# Minibinder edits against bacterial 3-dehydroquinate dehydratase

Target, bacterial 3-dehydroquinate dehydratase: MGKILLINGANLNRIGKRDPSLYGGKGLDYIVEKVKEYAAGYGIEVDAFQSNHEGEIVDKIQEAEDVYDGIIINPGPFTQYSHAIRVTLGTAGIPTVEVHLVNILKTGEPTVPGKSCTGVVCGFGVNCYLLGVDAIRHEMNQ

Starting binder: MRRLSPFVRRALRLAREALDDGDEIRIRVEDGVLYIERYPPDGDEPLNAVVVFPFNEDELLVE

Modelled complex:
Amino acid sequence: MGKILLINGANLNRIGKRDPSLYGGKGLDYIVEKVKEYAAGYGIEVDAFQSNHEGEIVDKIQEAEDVYDGIIINPGPFTQYSHAIRVTLGTAGIPTVEVHLVNILKTGEPTVPGKSCTGVVCGFGVNCYLLGVDAIRHEMNQ
Amino acid sequence: MRRLSPFVRRALRLAREALDDGDEIRIRVEDGVLYIERYPPDGDEPLNAVVVFPFNEDELLVE
């Protein structure tokens, strides 16, 4: 029985509200529901956490080390600059996978937190999160 | 006869489900890293990434 922490960073609580035509107006709750449903098929429990505050995300990652078997994180705008999250992910002691709904590689922008993650998944929409579950599952069986 | 591992097959299915139109998915293991990349029709360069994480090449195929 495994347990995953799903973290969504700044402004991700507004998914679907800024452009209602995307995902049929569905937001973060839809994504969280899909991740939980997918993981439950493998007997994996998922807890979701969203924050607009870099420090809260850092604290949550630190707390996760003793509670969870892996972290899936979409850092949102923190992708561009957060070395605090990067360093903290690097010390997490459990597998971490960074995910993005869109293809961040098209812009050529580096991911700062992703440099400390076990892996990065982008460009496959909501399924990036599901692939994140698969990646954590793979690492758990190592 | 060897075939793709169950893990890789599931990852490919999820990646393909997210595609629009005629884009292709290509898989490779290079220097201990698994790549699952999206390519445009008739393109030689990937459009976007990609599942990328440490992966033992011996895990790509199973009996």

All structures were modelled, and whether an edit strengthened, weakened or maintained binding was decided by computation rather than measurement.

Variant 1. Against the starting binder, the first parent, R10L with L47P likely lost on binding. Binder Arg10, in the helix, had sat near the like-charged target Arg137, while loop residue Leu47 had grazed target Asn103 and Lys106. Leucine removed a possible repulsion and proline restricted the backbone, but the variant could not be placed reliably, and neither edit could be blamed alone.

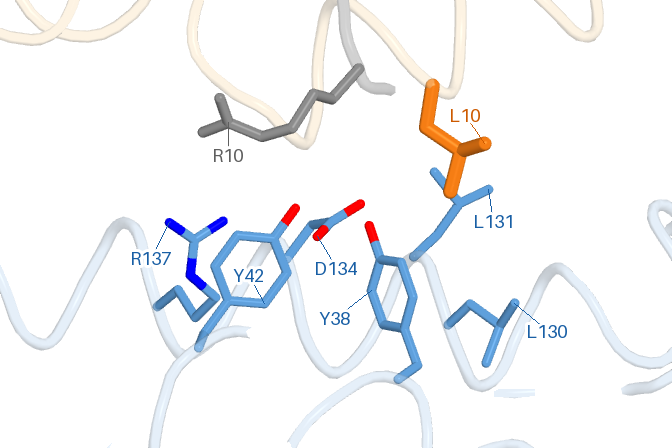
R10L near target Asp134 and Arg137, with the old side chain gray, the new one orange and target residues blue. Dashes in these pictures mark polar contacts in a single prediction; the text counts only contacts that most of the models share.

Variant 2. The interaction between the target and the R38K variant was predicted to be essentially unaffected. Binder Arg38, on the second strand, had hydrogen-bonded to the backbone of target Gly123 and lain against Phe124. The shorter lysine only brushed Gly123, while binder Arg10 gained contact with target Asp134. Arginine's contacts therefore seemed dispensable in this parent, which was kept.

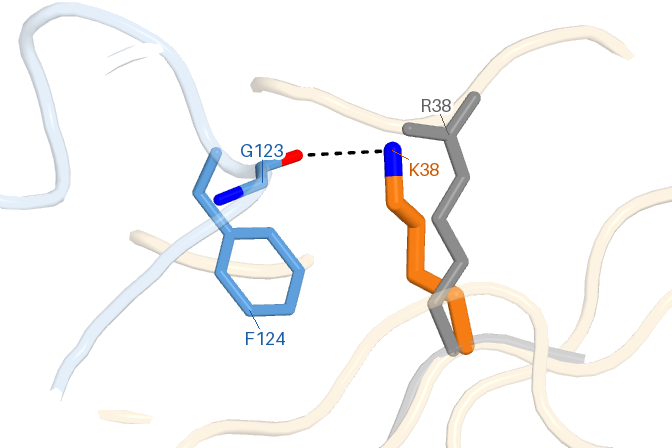
R38K beside target Gly123 and Phe124.

Variant 3. If the binder took on F53V, its engagement with the target was expected to be preserved. Binder Phe53, on the third strand, had only skimmed target Thr118, Gly119 and Glu139, which may explain why a smaller hydrophobic residue was tolerated. Valine's own position was uncertain, and the parent stayed.

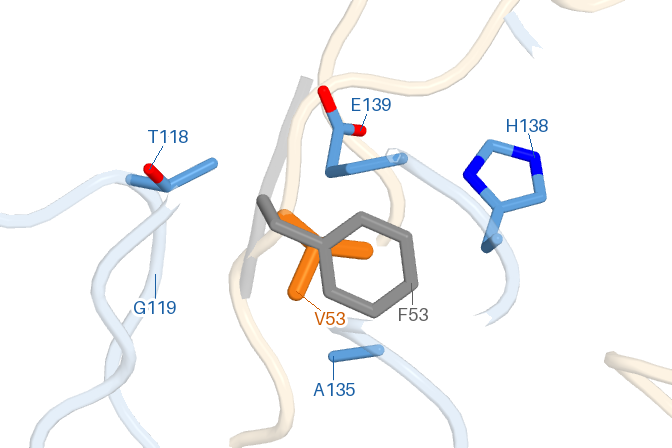
F53V with target Thr118, Gly119, Ala135, His138 and Glu139.

Variant 4. Compared with the parent, I36Y likely lost on binding. Binder Ile36, on the second strand, had made marginal contact with target Phe124. A bulky, partly polar ring may have fitted poorly there, but no dependable model of the complex emerged to show it.

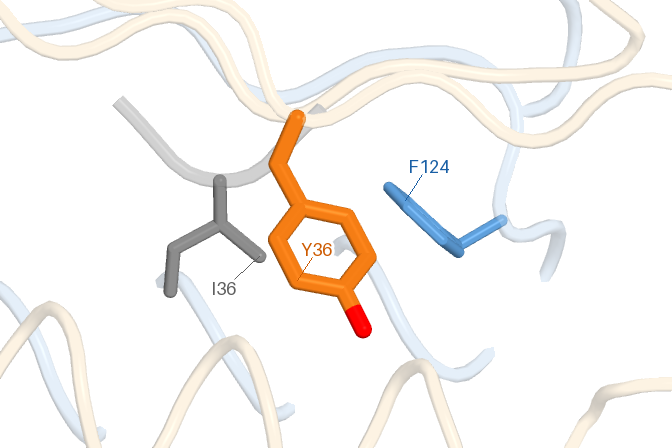
I36Y next to target Phe124.

Variant 5. The interaction between the target and the variant carrying R10H and F55R was predicted to suffer. The edits replaced binder Arg10, near target Arg137, and the loop residue Phe55, which had rested on target His138. Losing that ring contact was a plausible cost, though the binding geometry was unresolved and the two edits were not separated.

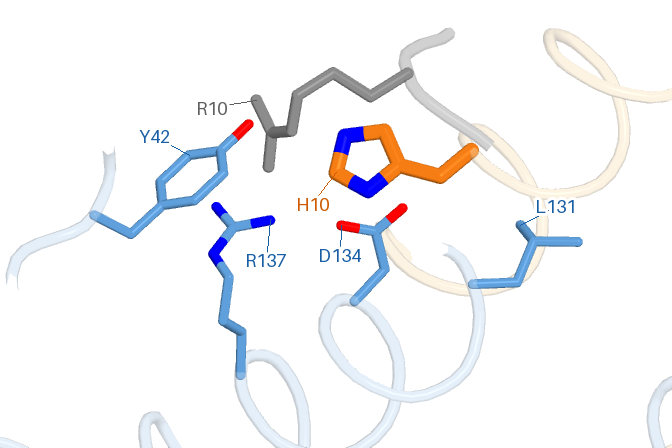
R10H with target Tyr42, Leu131, Asp134 and Arg137.

Variant 6. With V51I, the binder's engagement with the target was likely preserved. Valine and isoleucine at this third-strand position both made only light contact with target Val120 and Val121. The extra carbon apparently found nothing useful to fill, and the edit was not adopted.

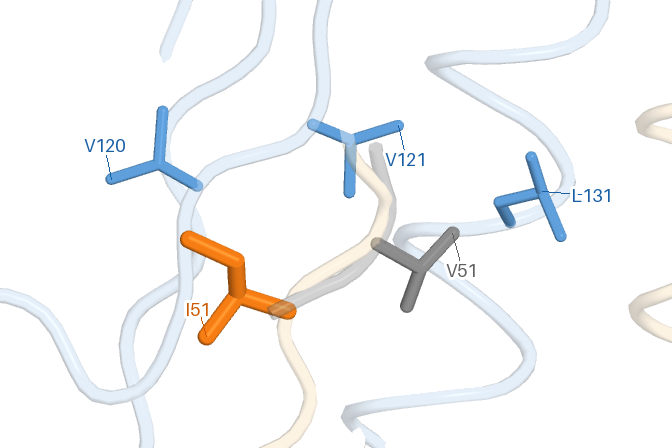
V51I near target Val120, Val121 and Leu131.

Variant 7. Against the parent, F53N likely lost on binding. Binder Phe53 had been only loosely in touch with target Thr118, Gly119 and Glu139, and the asparagine variant had no trustworthy placement. Since valine had been tolerated, polarity seemed a likelier problem than reduced size.

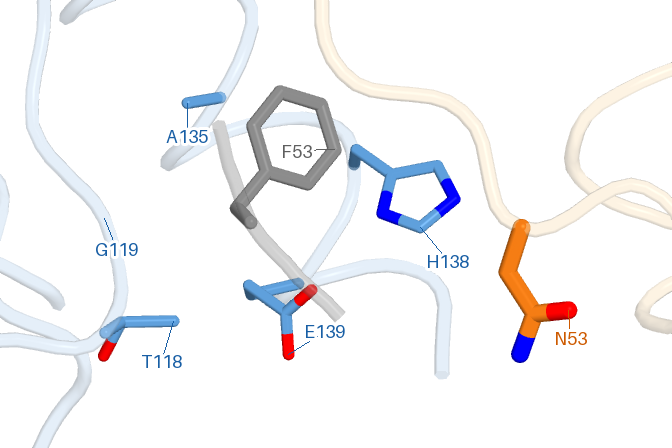
F53N laid onto the parent's pose, with target Thr118, Gly119, Ala135 and Glu139.

Variant 8. The interaction between the target and the A18Y variant was computed to be about the same. Binder Ala18, in the helix, had nestled against target Phe124. The much larger tyrosine could not be positioned with certainty, so the contacts did not explain the tie. The parent was retained.

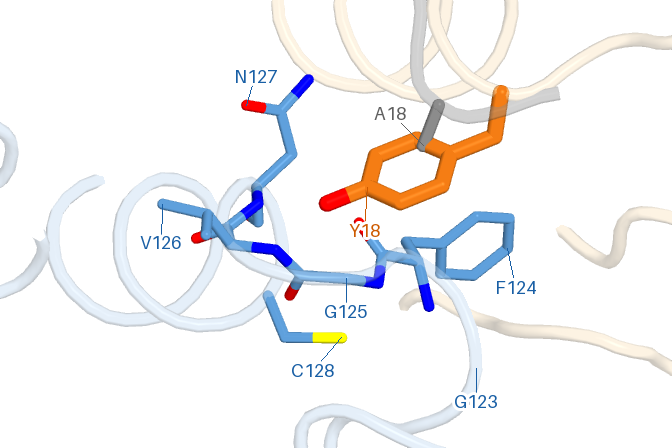
A18Y laid onto the parent's pose, with target Gly123, Phe124 and Asn127.

Variant 9. If the binder took on L19F, its engagement with the target was expected to be enhanced. Binder Leu19, in the loop after the helix, had leaned on target Phe124, and phenylalanine kept that partner. Its broad, flat ring probably complemented the target's aromatic side chain better. This variant became the parent.

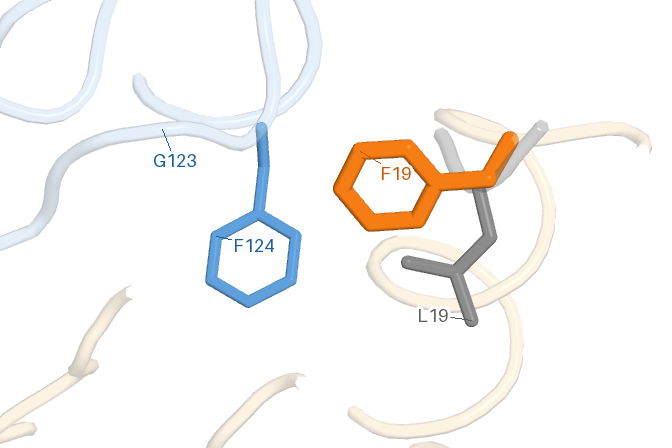
L19F beside target Gly123 and Phe124.

Variant 10. Against the new parent, A18V with F53Y likely lost on binding by a wide margin. Binder Ala18 had contacted target Phe124, and Phe53 in this parent had sat against target Ala135. Branched valine is less suited to helices than alanine, and tyrosine may have brought a hydroxyl into a nonpolar spot. With the pose in doubt, either edit or both could have been responsible.

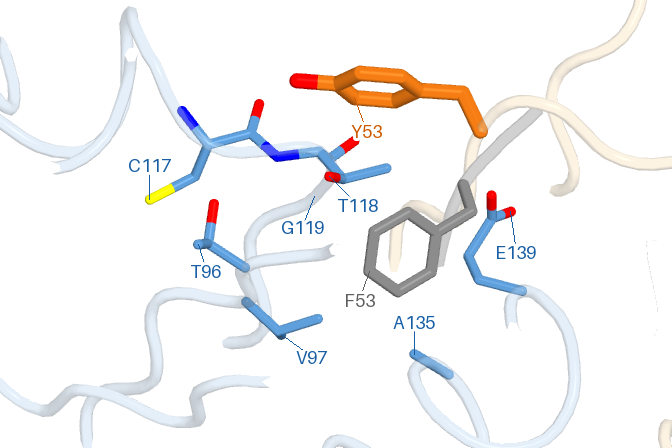
F53Y laid onto the parent's pose, with target Thr118, Gly119, Ala135 and Glu139.

Variant 11. The interaction between the target and the variant carrying R10Y and F55V was predicted to suffer badly. Binder Arg10 had grazed target Tyr38, Tyr42 and Asp134, and Phe55 had lain on target His138. No reliable arrangement was found for the variant. As in variant 5, the ring at position 55 was gone, but so was Arg10, leaving the cause open.

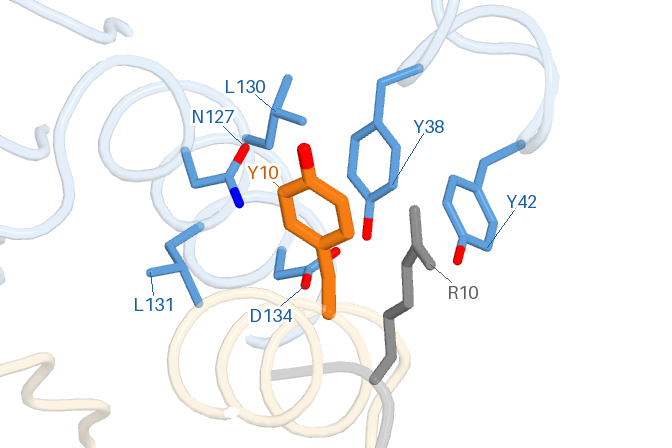
R10Y laid onto the parent's pose, with target Tyr38, Tyr42 and Asp134.

Variant 12. With V52R, the binder's engagement with the target was likely much enhanced. Binder Val52, on the third strand, had touched target Ala135. Arg52 instead lay against target Val120 and formed a backbone-to-backbone hydrogen bond with it. Binder Phe53 gained contact with target His138, and binder Asn48 shifted from target Asn103 to Leu105. No salt bridge appeared, so the gain probably came from better strand pairing rather than charge. This variant became the parent.

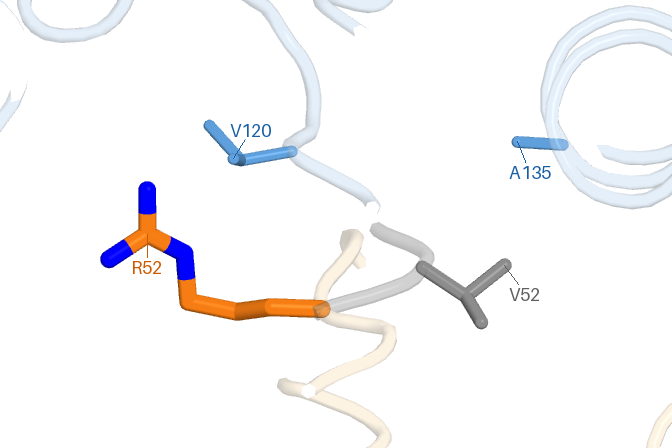
V52R with target Val120 and Ala135.

Variant 13. Against that parent, F7Y likely lost heavily on binding. Binder Phe7, in the helix, had packed against target Asp134 and His138. Tyrosine kept both contacts and hydrogen-bonded to the Asp134 backbone, while binder Glu59 gained a bond to target Gln142. However, binder Asn48, Val51 and Arg52 lost their packing against target Leu105, Leu131 and Val120, respectively. Accommodating the hydroxyl may have disturbed the fit along the strand.

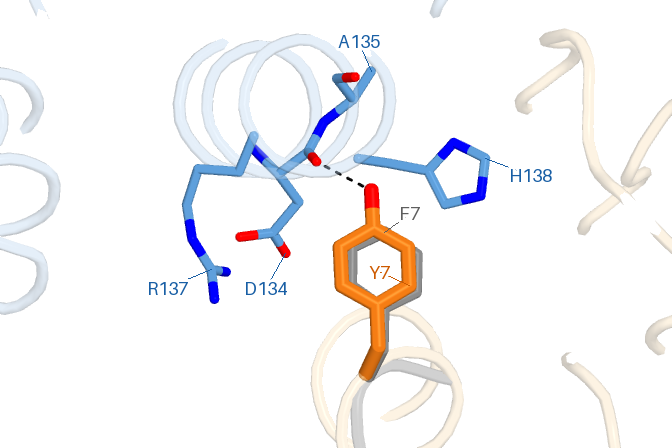
F7Y with target Asp134, Ala135, Arg137 and His138.

Variant 14. The interaction between the target and the A11I variant was predicted to suffer greatly. Binder Ala11, in the helix, had just reached target Leu131 and Asp134. Isoleucine may have been too bulky for the gap, although the modelled complex was too uncertain to confirm a clash.

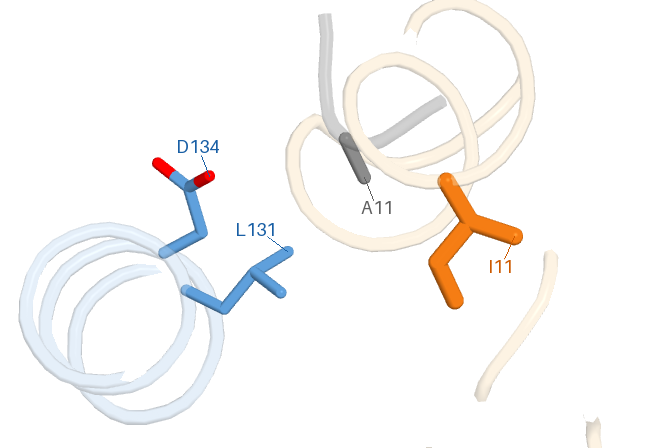
A11I facing target Leu131 and Asp134.

Variant 15. If the binder took on A49G and V50E, its engagement with the target was expected to be enhanced. On the third strand, Ala49 had rested on target Gly123 and Phe124, whereas glycine lightly touched these and Asn103, Leu105 and Cys122. Glu50 kept valine's backbone hydrogen bond with target Cys122. Binder Arg38 regained its contacts with target Gly123 and Phe124, and binder Asn48 traded packing on target Leu105 for a hydrogen bond to Lys106. Binder Leu14 lost its packing on target Asn127. The strand may have settled more favorably, but neither edit could be credited alone. Both were carried forward.

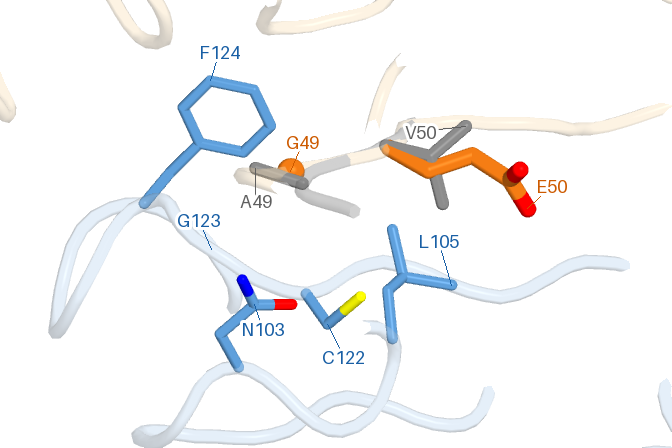
V50E and A49G with target Asn103, Leu105, Cys122, Gly123 and Phe124.

Variant 16. Against the updated parent, F7Y likely lost on binding by a large margin. Binder Phe7 had contacted target Asp134, Arg137 and His138. Tyrosine lost Arg137 and made no hydrogen bond, and the bond from binder Asn48 to target Lys106 disappeared. Together with variant 13, this suggested that the hydroxyl unsettled the interface whether or not it found a partner.

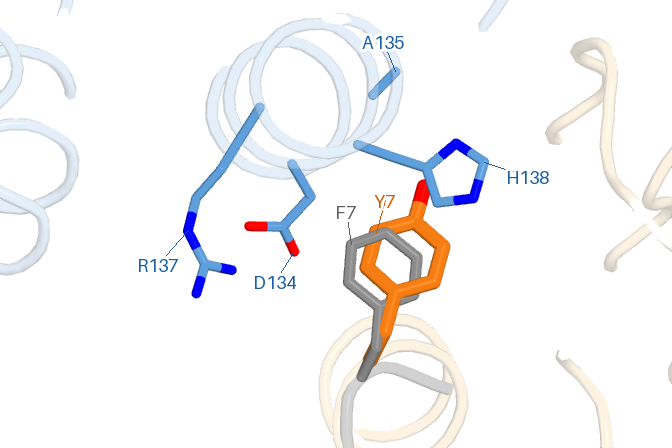
F7Y near target Asp134, Arg137 and His138.

Variant 17. The interaction between the target and the E17H variant was predicted to suffer severely. Both glutamate and histidine at this helix position only skimmed target Asn127. Binder Phe7 lost contact with target Arg137, while binder Glu50 gained contact with target Leu105 and binder Glu59 bonded to target Gln142. These small shifts did not explain so large a loss.

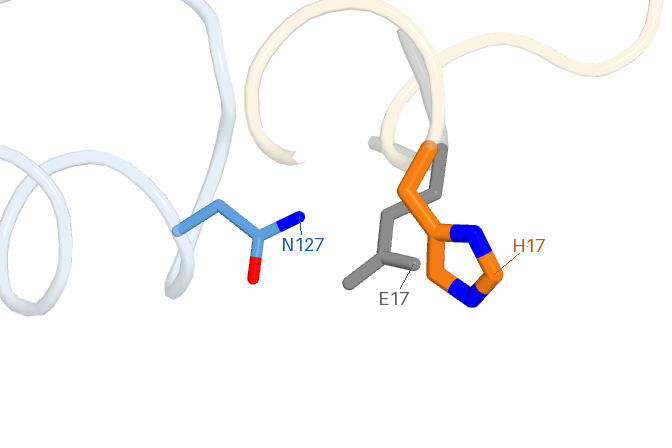
E17H beside target Asn127.

The best design was variant 15, carrying L19F, A49G, V50E and V52R. It had a confidently modelled interface and was predicted to bind far better than the starting binder.

Final binder: MRRLSPFVRRALRLAREAFDDGDEIRIRVEDGVLYIERYPPDGDEPLNGEVRFPFNEDELLVE

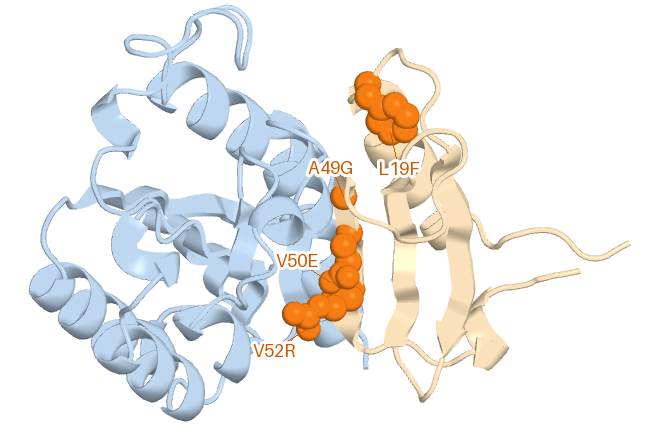
The final complex, with the target pale blue, the binder pale orange and side chains that differ from the start as orange spheres.

The predictions favored a binder strand paired with the target's own, through backbone hydrogen bonds from binder Glu50 and Arg52 to target Cys122 and Val120. Arginine at position 52 gave the only large gain, and Gly49 with Glu50 helped as a pair. They also favored a largely hydrophobic surround for target Phe124, supplied by binder Ala15, Ala18, Phe19, Ile25 and Val51, with phenylalanine preferred to leucine at position 19.

Along the target's helix, the favored design placed binder Leu14 against Leu130 and Leu131, and the rings of binder Phe7, Phe53 and Phe55 around His138. Hydrogen bonds from binder Asn48 and Glu59 reached target Lys106 and His138. The predictions argued against tyrosine at binder positions 7 and 36, isoleucine at 11, histidine at 17 and asparagine at 53. Replacing binder Arg10 or Phe55 also looked risky, though neither was changed alone.